Interviewer: The target is a YciI family protein from Cupriavidus, with this sequence: MLCIVFCCDREGSTELRKELQAVHRSYLSDWTDRICFSGPQQDQLGNAFVGSVFILNVVDYQQAVDFIQNEPYNAAGVFASVTIRRLSKGRFNPDLFDTVK

The starting binder is this nanobody: QVQLQESGGGLVQAGGSLRLSCAASGNISSFYQLGWYRQAPGKEREFVAGIFGRSYLDYADSVKGRFTISRDNAKNTVYLQMNSLKPEDTAVYYCAVSKRFVRRRADAYLYWGQGTQVTVSS

This is the structural model for those sequences.
Amino acid sequence: MLCIVFCCDREGSTELRKELQAVHRSYLSDWTDRICFSGPQQDQLGNAFVGSVFILNVVDYQQAVDFIQNEPYNAAGVFASVTIRRLSKGRFNPDLFDTVK
Amino acid sequence: QVQLQESGGGLVQAGGSLRLSCAASGNISSFYQLGWYRQAPGKEREFVAGIFGRSYLDYADSVKGRFTISRDNAKNTVYLQMNSLKPEDTAVYYCAVSKRFVRRRADAYLYWGQGTQVTVSS
């Protein structure tokens, strides 16, 4: 099952996000086989990180809850909001990903 | 519920070594965070070392390069190898585990062992 986990940063969380980047990346490495896509969200100009997004292939909705519940940014209070939604398959064009400038 | 039992503490001279063991009654691979904390008399319990997830290791600055945390999932055991011990390492050492990330804090999500005394004489 596909799930999106959409996370928005709390105002003033930039230094905490920086502090936790290494442990966060290690957490994601533990989930490599279940993360279809992830990326930090940026402001419109690309100057600052303002959130995180994860698209997971999980066995059920609870596994997506477990993912974000233990995720270091979320556990430490970097995120002001977390939204989980189940997705059905739609369009996916991986060739466009490689052309991102 | 998990039960934790520390062993390997004792009296050692400065410069010496000890290896602490923490035997768990349950499957330690089911916990995200494994760690060692210590408490000296009159002080708060403080973080010493931790394993987060599969391979991320973290150490308090006061023990980096001297202490090594490890685990053996088959034996359900967490270890702390303590080398180059100093009198200021004297404390009760606690094993702790959590199903979630609690950073370095002595958090309410941690399950605790009973502790083992380490005394380092000068």

Where on the target does it sit?

Designer: On a mostly helical surface, where the target's nonpolar Leu20, Val23 and Pro72 lie alongside the polar Glu19, Ser26 and Asp30. The binder's Tyr32 in CDR1, Phe52, Arg54 and Tyr56 in CDR2, and Phe101 and Arg103 in CDR3 make the starting contacts. Numbering is sequential along each chain and follows no antibody scheme. All structures and binding effects here are computed, not measured.

Interviewer: What happens with the binder mutant Tyr32Arg+Arg54Gly?

Designer: Computed binding goes down. The binder gives up a ring against the target's Tyr27 and an arginine that hydrogen-bonds with the target's Asp30, and no reliable binding arrangement emerges. Either mutation could be responsible.

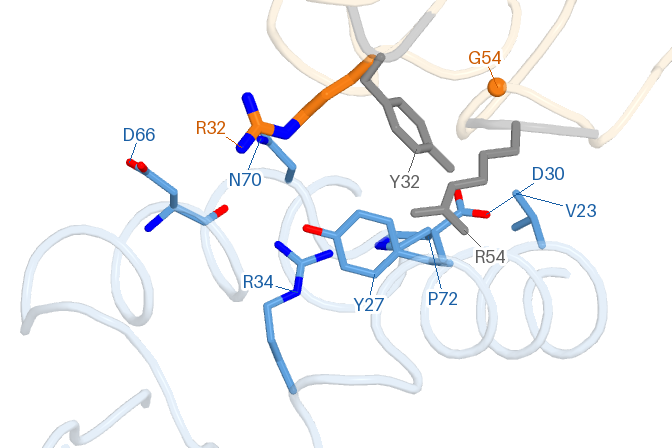
Tyr32Arg+Arg54Gly is overlaid on the earlier pose near target Tyr27 and Asp30, with old side chains gray, new ones orange and target residues blue. Dashes in these pictures mark polar contacts in a single prediction; the text goes by what most predictions agree on, which may be fewer bonds.

Interviewer: And Phe101Met?

Designer: It underperforms the starting design in silico. The phenylalanine covers the target's Leu20, Val23, Pro72 and Ala75. A slimmer, flexible methionine may cover this nonpolar patch less well, though the mutant's placement is uncertain.

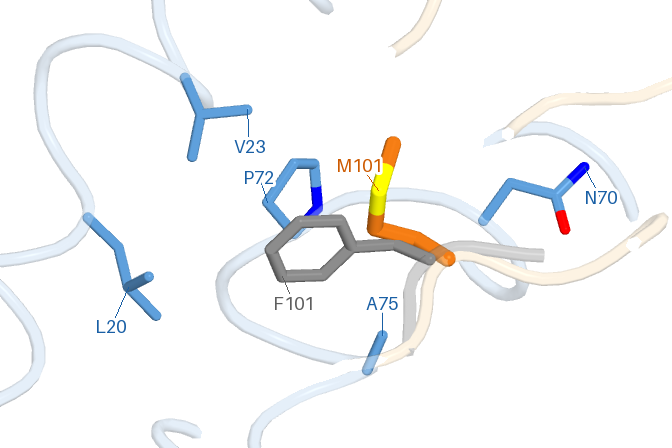
Phe101Met is overlaid on the earlier pose near target Val23, Pro72 and Ala75.

Interviewer: What about Arg103Tyr?

Designer: It is expected to enhance affinity greatly, and this mutant becomes the working design. Arginine forms a salt bridge with the target's Glu19 and touches its Ala76, whereas tyrosine lies against Glu19 and Leu20. The binder's Lys99 and Phe101 also gain backbone hydrogen bonds to the target's Asn70, and binder Arg100 meets target Gln69. The ring seems to seat CDR3 better as a whole.

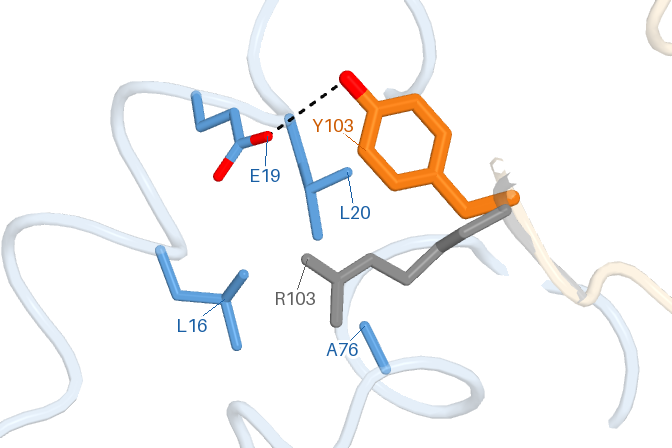
Arg103Tyr is shown with target Glu19, Leu20 and Ala76.

Interviewer: How does Tyr103Leu compare?

Designer: It is far inferior by the score, and its position on the target is unresolved. Leucine is hydrophobic, but may lack the reach and flat face that tyrosine offers the target's Glu19 and Leu20.

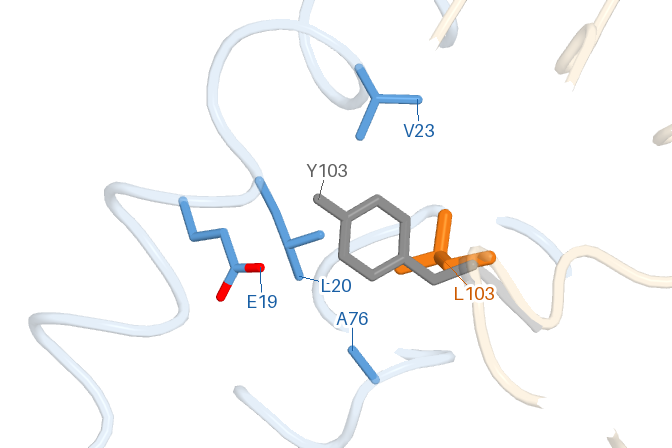
Tyr103Leu is overlaid on the earlier pose near target Glu19 and Leu20.

Interviewer: What does Tyr56Phe+Leu110Gln do?

Designer: Computed binding goes down sharply. Phenylalanine keeps tyrosine's contacts with the target's Ala22, Val23 and Ser26, and CDR3 position 110 has no lasting contact before or after. The binder's Lys99 loses its hydrogen bond to the target's Asn70, but the contacts don't show which mutation is costly.

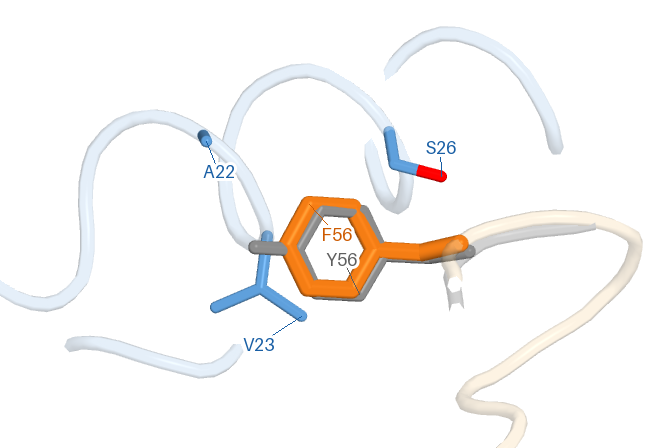
Tyr56Phe is shown with target Ala22, Val23 and Ser26.

Interviewer: And Gly53Gln, in CDR2?

Designer: It is expected to reduce affinity. Glycine only grazes the target's Asp30, while glutamine hydrogen-bonds to it and meets the target's Val23, Ser26 and Tyr27. However, the binder's Arg54 trades its backbone-mediated hydrogen bonds with Asp30 for a salt bridge, and the binder's Phe52 leaves Val23. The new contacts may be worth less than those they displace.

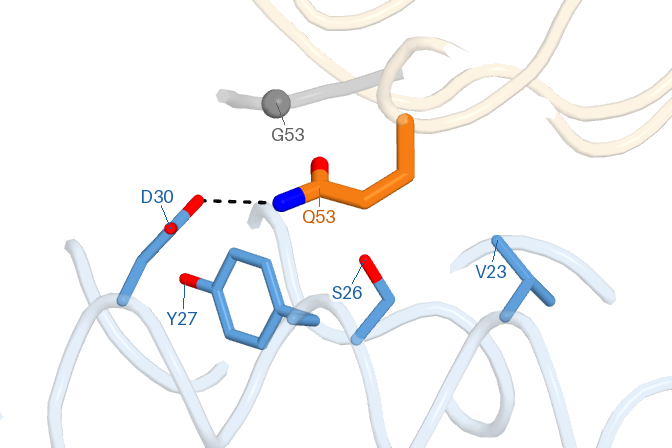
Gly53Gln is shown with target Val23, Ser26, Tyr27 and Asp30.

Interviewer: How does Phe101Trp fare?

Designer: It underperforms badly in silico. Phenylalanine fits among the target's Val23, Asn70, Pro72 and Ala75, with its backbone bonded to Asn70. The larger indole may crowd that space, although the mutant's geometry is too uncertain to tell.

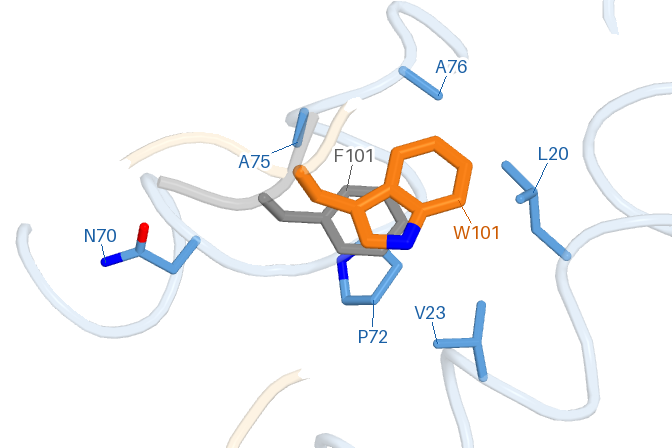
Phe101Trp is shown with target Val23, Asn70, Pro72 and Ala75.

Interviewer: What about Ser55Ile, in CDR2?

Designer: Computed binding drops steeply, with no dependable model of the complex. Serine just brushes the target's Ser26, so a bulky, branched nonpolar side chain may fit poorly at this polar edge.

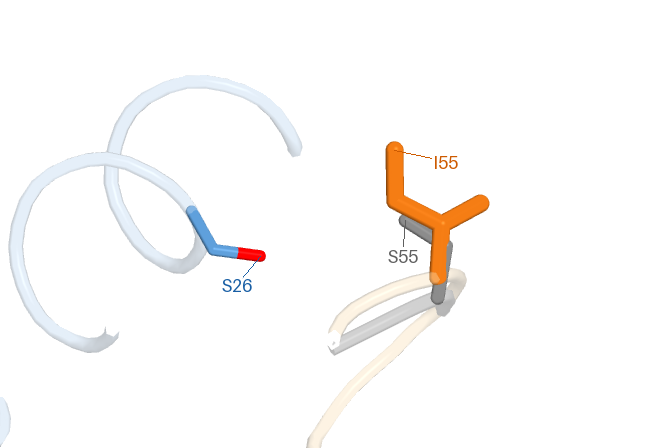
Ser55Ile is shown with target Ser26.

Interviewer: And Phe52Gly+Tyr56Phe?

Designer: The pair is far inferior by the score and cannot be placed reliably. It removes a ring from the target's Val23 and a hydroxyl from the ring beside the target's Ala22 and Ser26. Both mutants containing Tyr56Phe fare poorly, but neither isolates it.

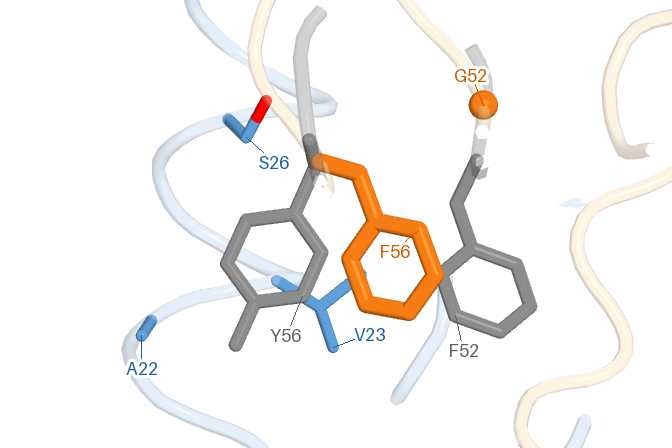
Phe52Gly+Tyr56Phe is overlaid on the earlier pose near target Ala22, Val23 and Ser26.

Interviewer: What comes of Tyr32Leu+Phe101Met?

Designer: It outperforms the working design in silico and replaces it. Binder position 32 shifts from the target's Tyr27 to its Asn70. Methionine keeps the backbone hydrogen bond to Asn70 and rests against the target's Pro72 and Ala75, but not its Val23. The binder's Tyr103 moves from target Glu19 to Val23, while the binder's Phe52 and Lys99 lose their contacts. Phe101Met alone is unfavorable in the starting design, so its effect may depend on Leu32 or Tyr103, or leucine may supply the gain.

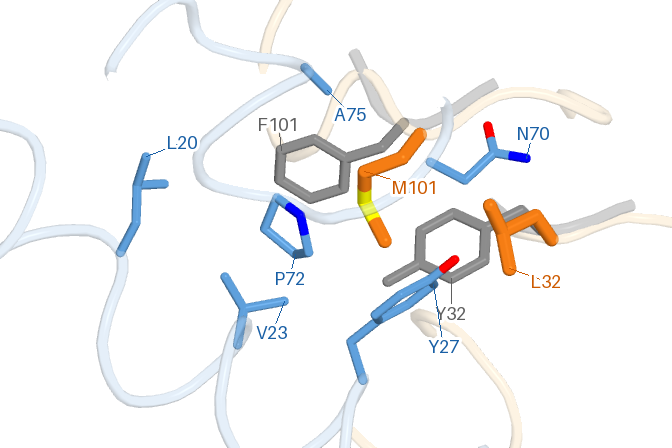
Tyr32Leu+Phe101Met is shown with target Tyr27, Asn70, Pro72 and Ala75.

Interviewer: How about Gly53Arg+Arg100Tyr?

Designer: It is expected to reduce affinity greatly. The binder's Arg100 touches the target's Gln69 and hydrogen-bonds to its Asn70, which tyrosine may not reproduce. Arginine at 53 also adds bulk near the target's Asp30. Without a trustworthy structure, both explanations remain open.

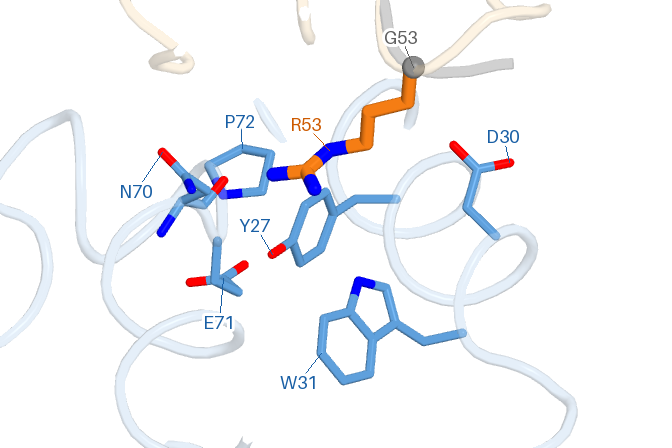
Gly53Arg is overlaid on the earlier pose near target Tyr27, Asp30 and Trp31.

Interviewer: And Leu32Val+Gly53Asn?

Designer: Computed binding goes down a long way, and the new contacts are uncertain. Valine may be too short to reach the target's Asn70 as leucine does, or asparagine may disturb CDR2 beside the target's Asp30.

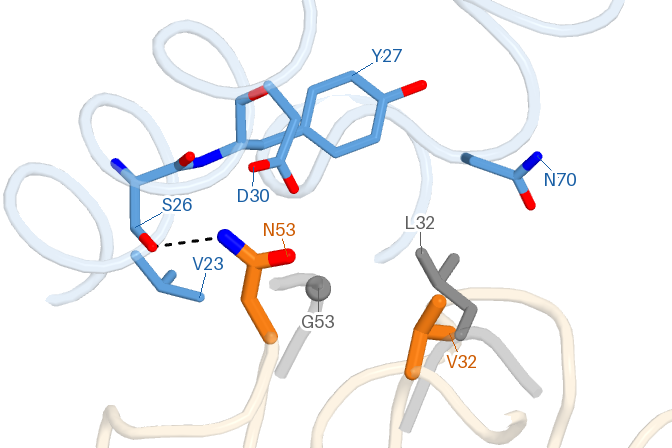
Leu32Val+Gly53Asn is shown with target Tyr27, Asp30 and Asn70.

Interviewer: What does Leu57Ala do?

Designer: Computed binding is essentially unchanged, so the working design keeps leucine. Neither side chain at this CDR2 position engages the target steadily. The binder's Phe52 regains the target's Val23, without evident benefit.

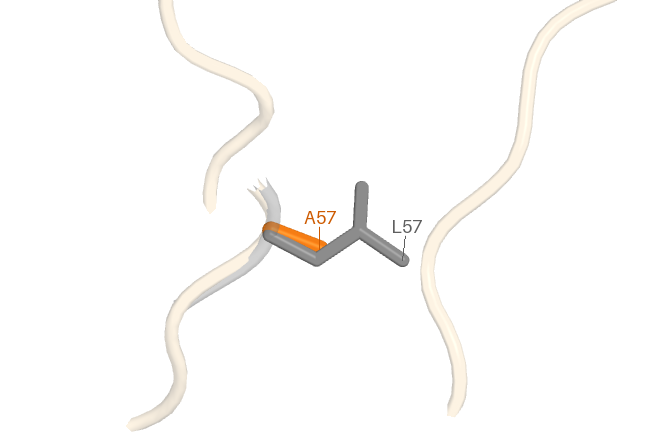
Leu57Ala is shown with no target residue near enough to draw.

Interviewer: And Tyr56Glu?

Designer: It underperforms severely in silico, with no clear binding arrangement. Tyrosine spreads over the target's Ala22, Val23 and Ser26. Glutamate probably pays to shed its water on this uncharged patch, and it offers no ring in return.

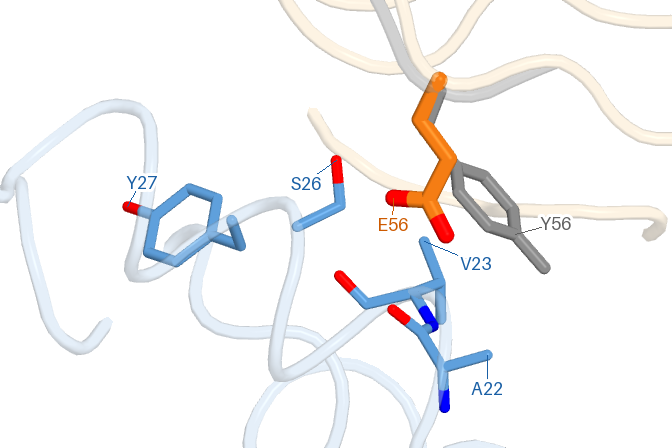
Tyr56Glu is overlaid on the earlier pose near target Ala22, Val23 and Ser26.

Interviewer: What about Tyr56Ser+Tyr103Phe?

Designer: It is much inferior by the score, and its contacts cannot be read reliably. Serine is probably too small to cover the same patch. The ring against the target's Leu20 and Val23 also loses its hydroxyl, and the two effects cannot be separated.

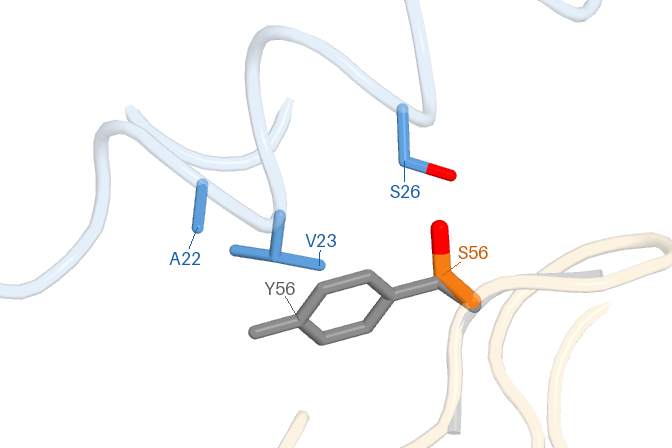
Tyr56Ser is overlaid on the earlier pose near target Ala22, Val23 and Ser26.

Interviewer: How does Tyr103Gly fare?

Designer: A large reduction in affinity is expected, and no convincing complex emerges. Glycine has no side chain to lay against the target's Leu20 and Val23, and it may loosen CDR3 too.

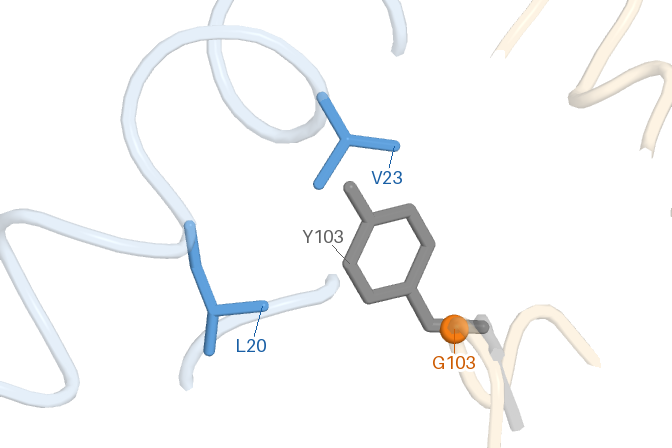
Tyr103Gly is overlaid on the earlier pose near target Leu20 and Val23.

Interviewer: And Met101Leu?

Designer: Computed binding goes down sharply. Methionine's unbranched chain lies along the target's Asn70, Pro72 and Ala75. Leucine's branching may spoil that fit or the backbone hydrogen bond to Asn70, though its placement is in doubt.

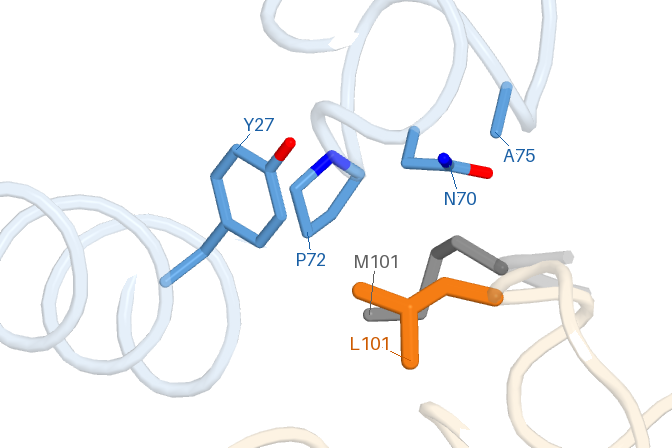
Met101Leu is overlaid on the earlier pose near target Asn70, Pro72 and Ala75.

Interviewer: What happens with Gly53Thr?

Designer: It underperforms in silico. Where glycine scarcely reaches the target's Asp30, threonine hydrogen-bonds to the target's Ser26 and touches its Tyr27. Those contacts don't explain the decline; perhaps the loop prefers a backbone shape that glycine adopts more easily.

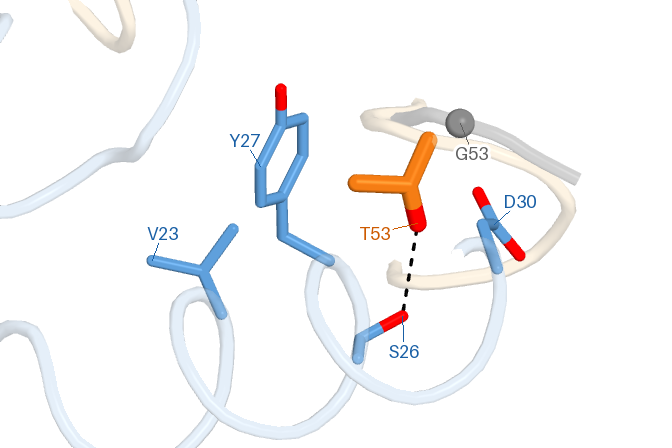
Gly53Thr is shown with target Ser26, Tyr27 and Asp30.

Interviewer: What about Gln33Ser, in CDR1?

Designer: It is superior by the score and is carried forward. Neither residue makes a persistent target contact. Elsewhere, the binder's Arg105 gains contact with the target's Ala76, while binder Arg100 leaves target Gln69. The smaller side chain may act indirectly, by letting CDR3 settle differently.

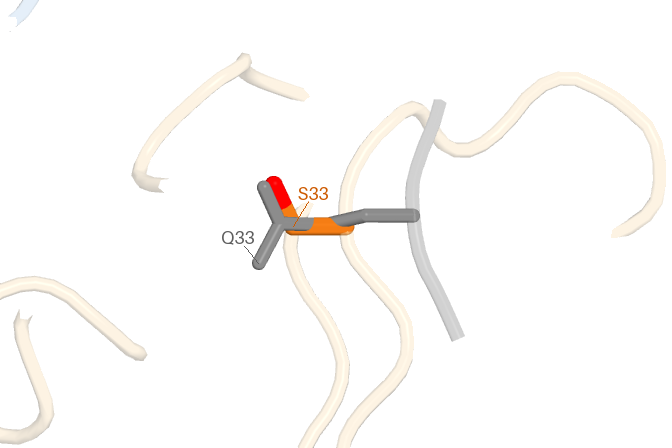
Gln33Ser is shown with no target residue near enough to draw.

Interviewer: Which design is best overall?

Designer: The one carrying Tyr32Leu+Gln33Ser+Phe101Met+Arg103Tyr. It far outperforms the starting design in silico, and its interface is predicted with confidence. Its sequence is: QVQLQESGGGLVQAGGSLRLSCAASGNISSFLSLGWYRQAPGKEREFVAGIFGRSYLDYADSVKGRFTISRDNAKNTVYLQMNSLKPEDTAVYYCAVSKRMVYRRADAYLYWGQGTQVTVSS

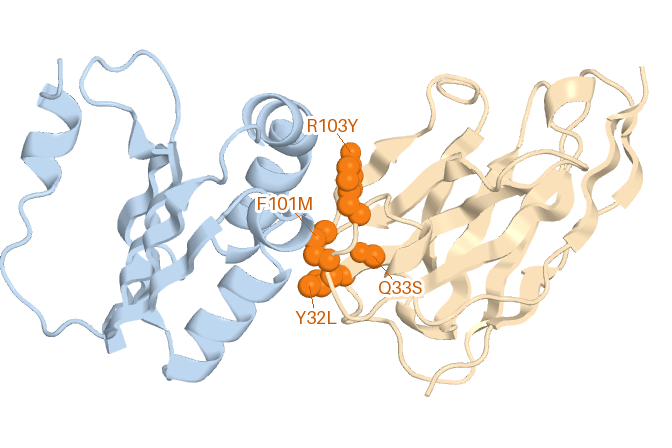
The whole final complex shows the target in pale blue and the binder in pale orange, with side chains that differ from the start as orange spheres.

Interviewer: What does this target want from a binder?

Designer: The predictions favor tyrosines at binder positions 56 and 103, the first over the target's Ala22, Val23 and Ser26, the second over its Leu20 and Val23. At 103, that ring does far better than a salt-bridging arginine.

Around the target's Asn70, they favor the binder's Leu32 and Met101 as a pair, with methionine hydrogen-bonding through its backbone and laying its flexible side chain against the target's Pro72. Two binder arginines add polar contacts, though neither is varied alone: Arg54 hydrogen-bonds with the target's Asp30, and Arg105 with the backbone of the target's Ala75. Small residues are preferred nearby, namely the binder's Ser33, Gly53 and Ser55.

The predictions argue against glutamate at binder position 56, tryptophan or leucine at 101, leucine or glycine at 103, and isoleucine at 55. They also disfavor the side chains tried at 53, where computed binding goes down even when the residue gains contacts.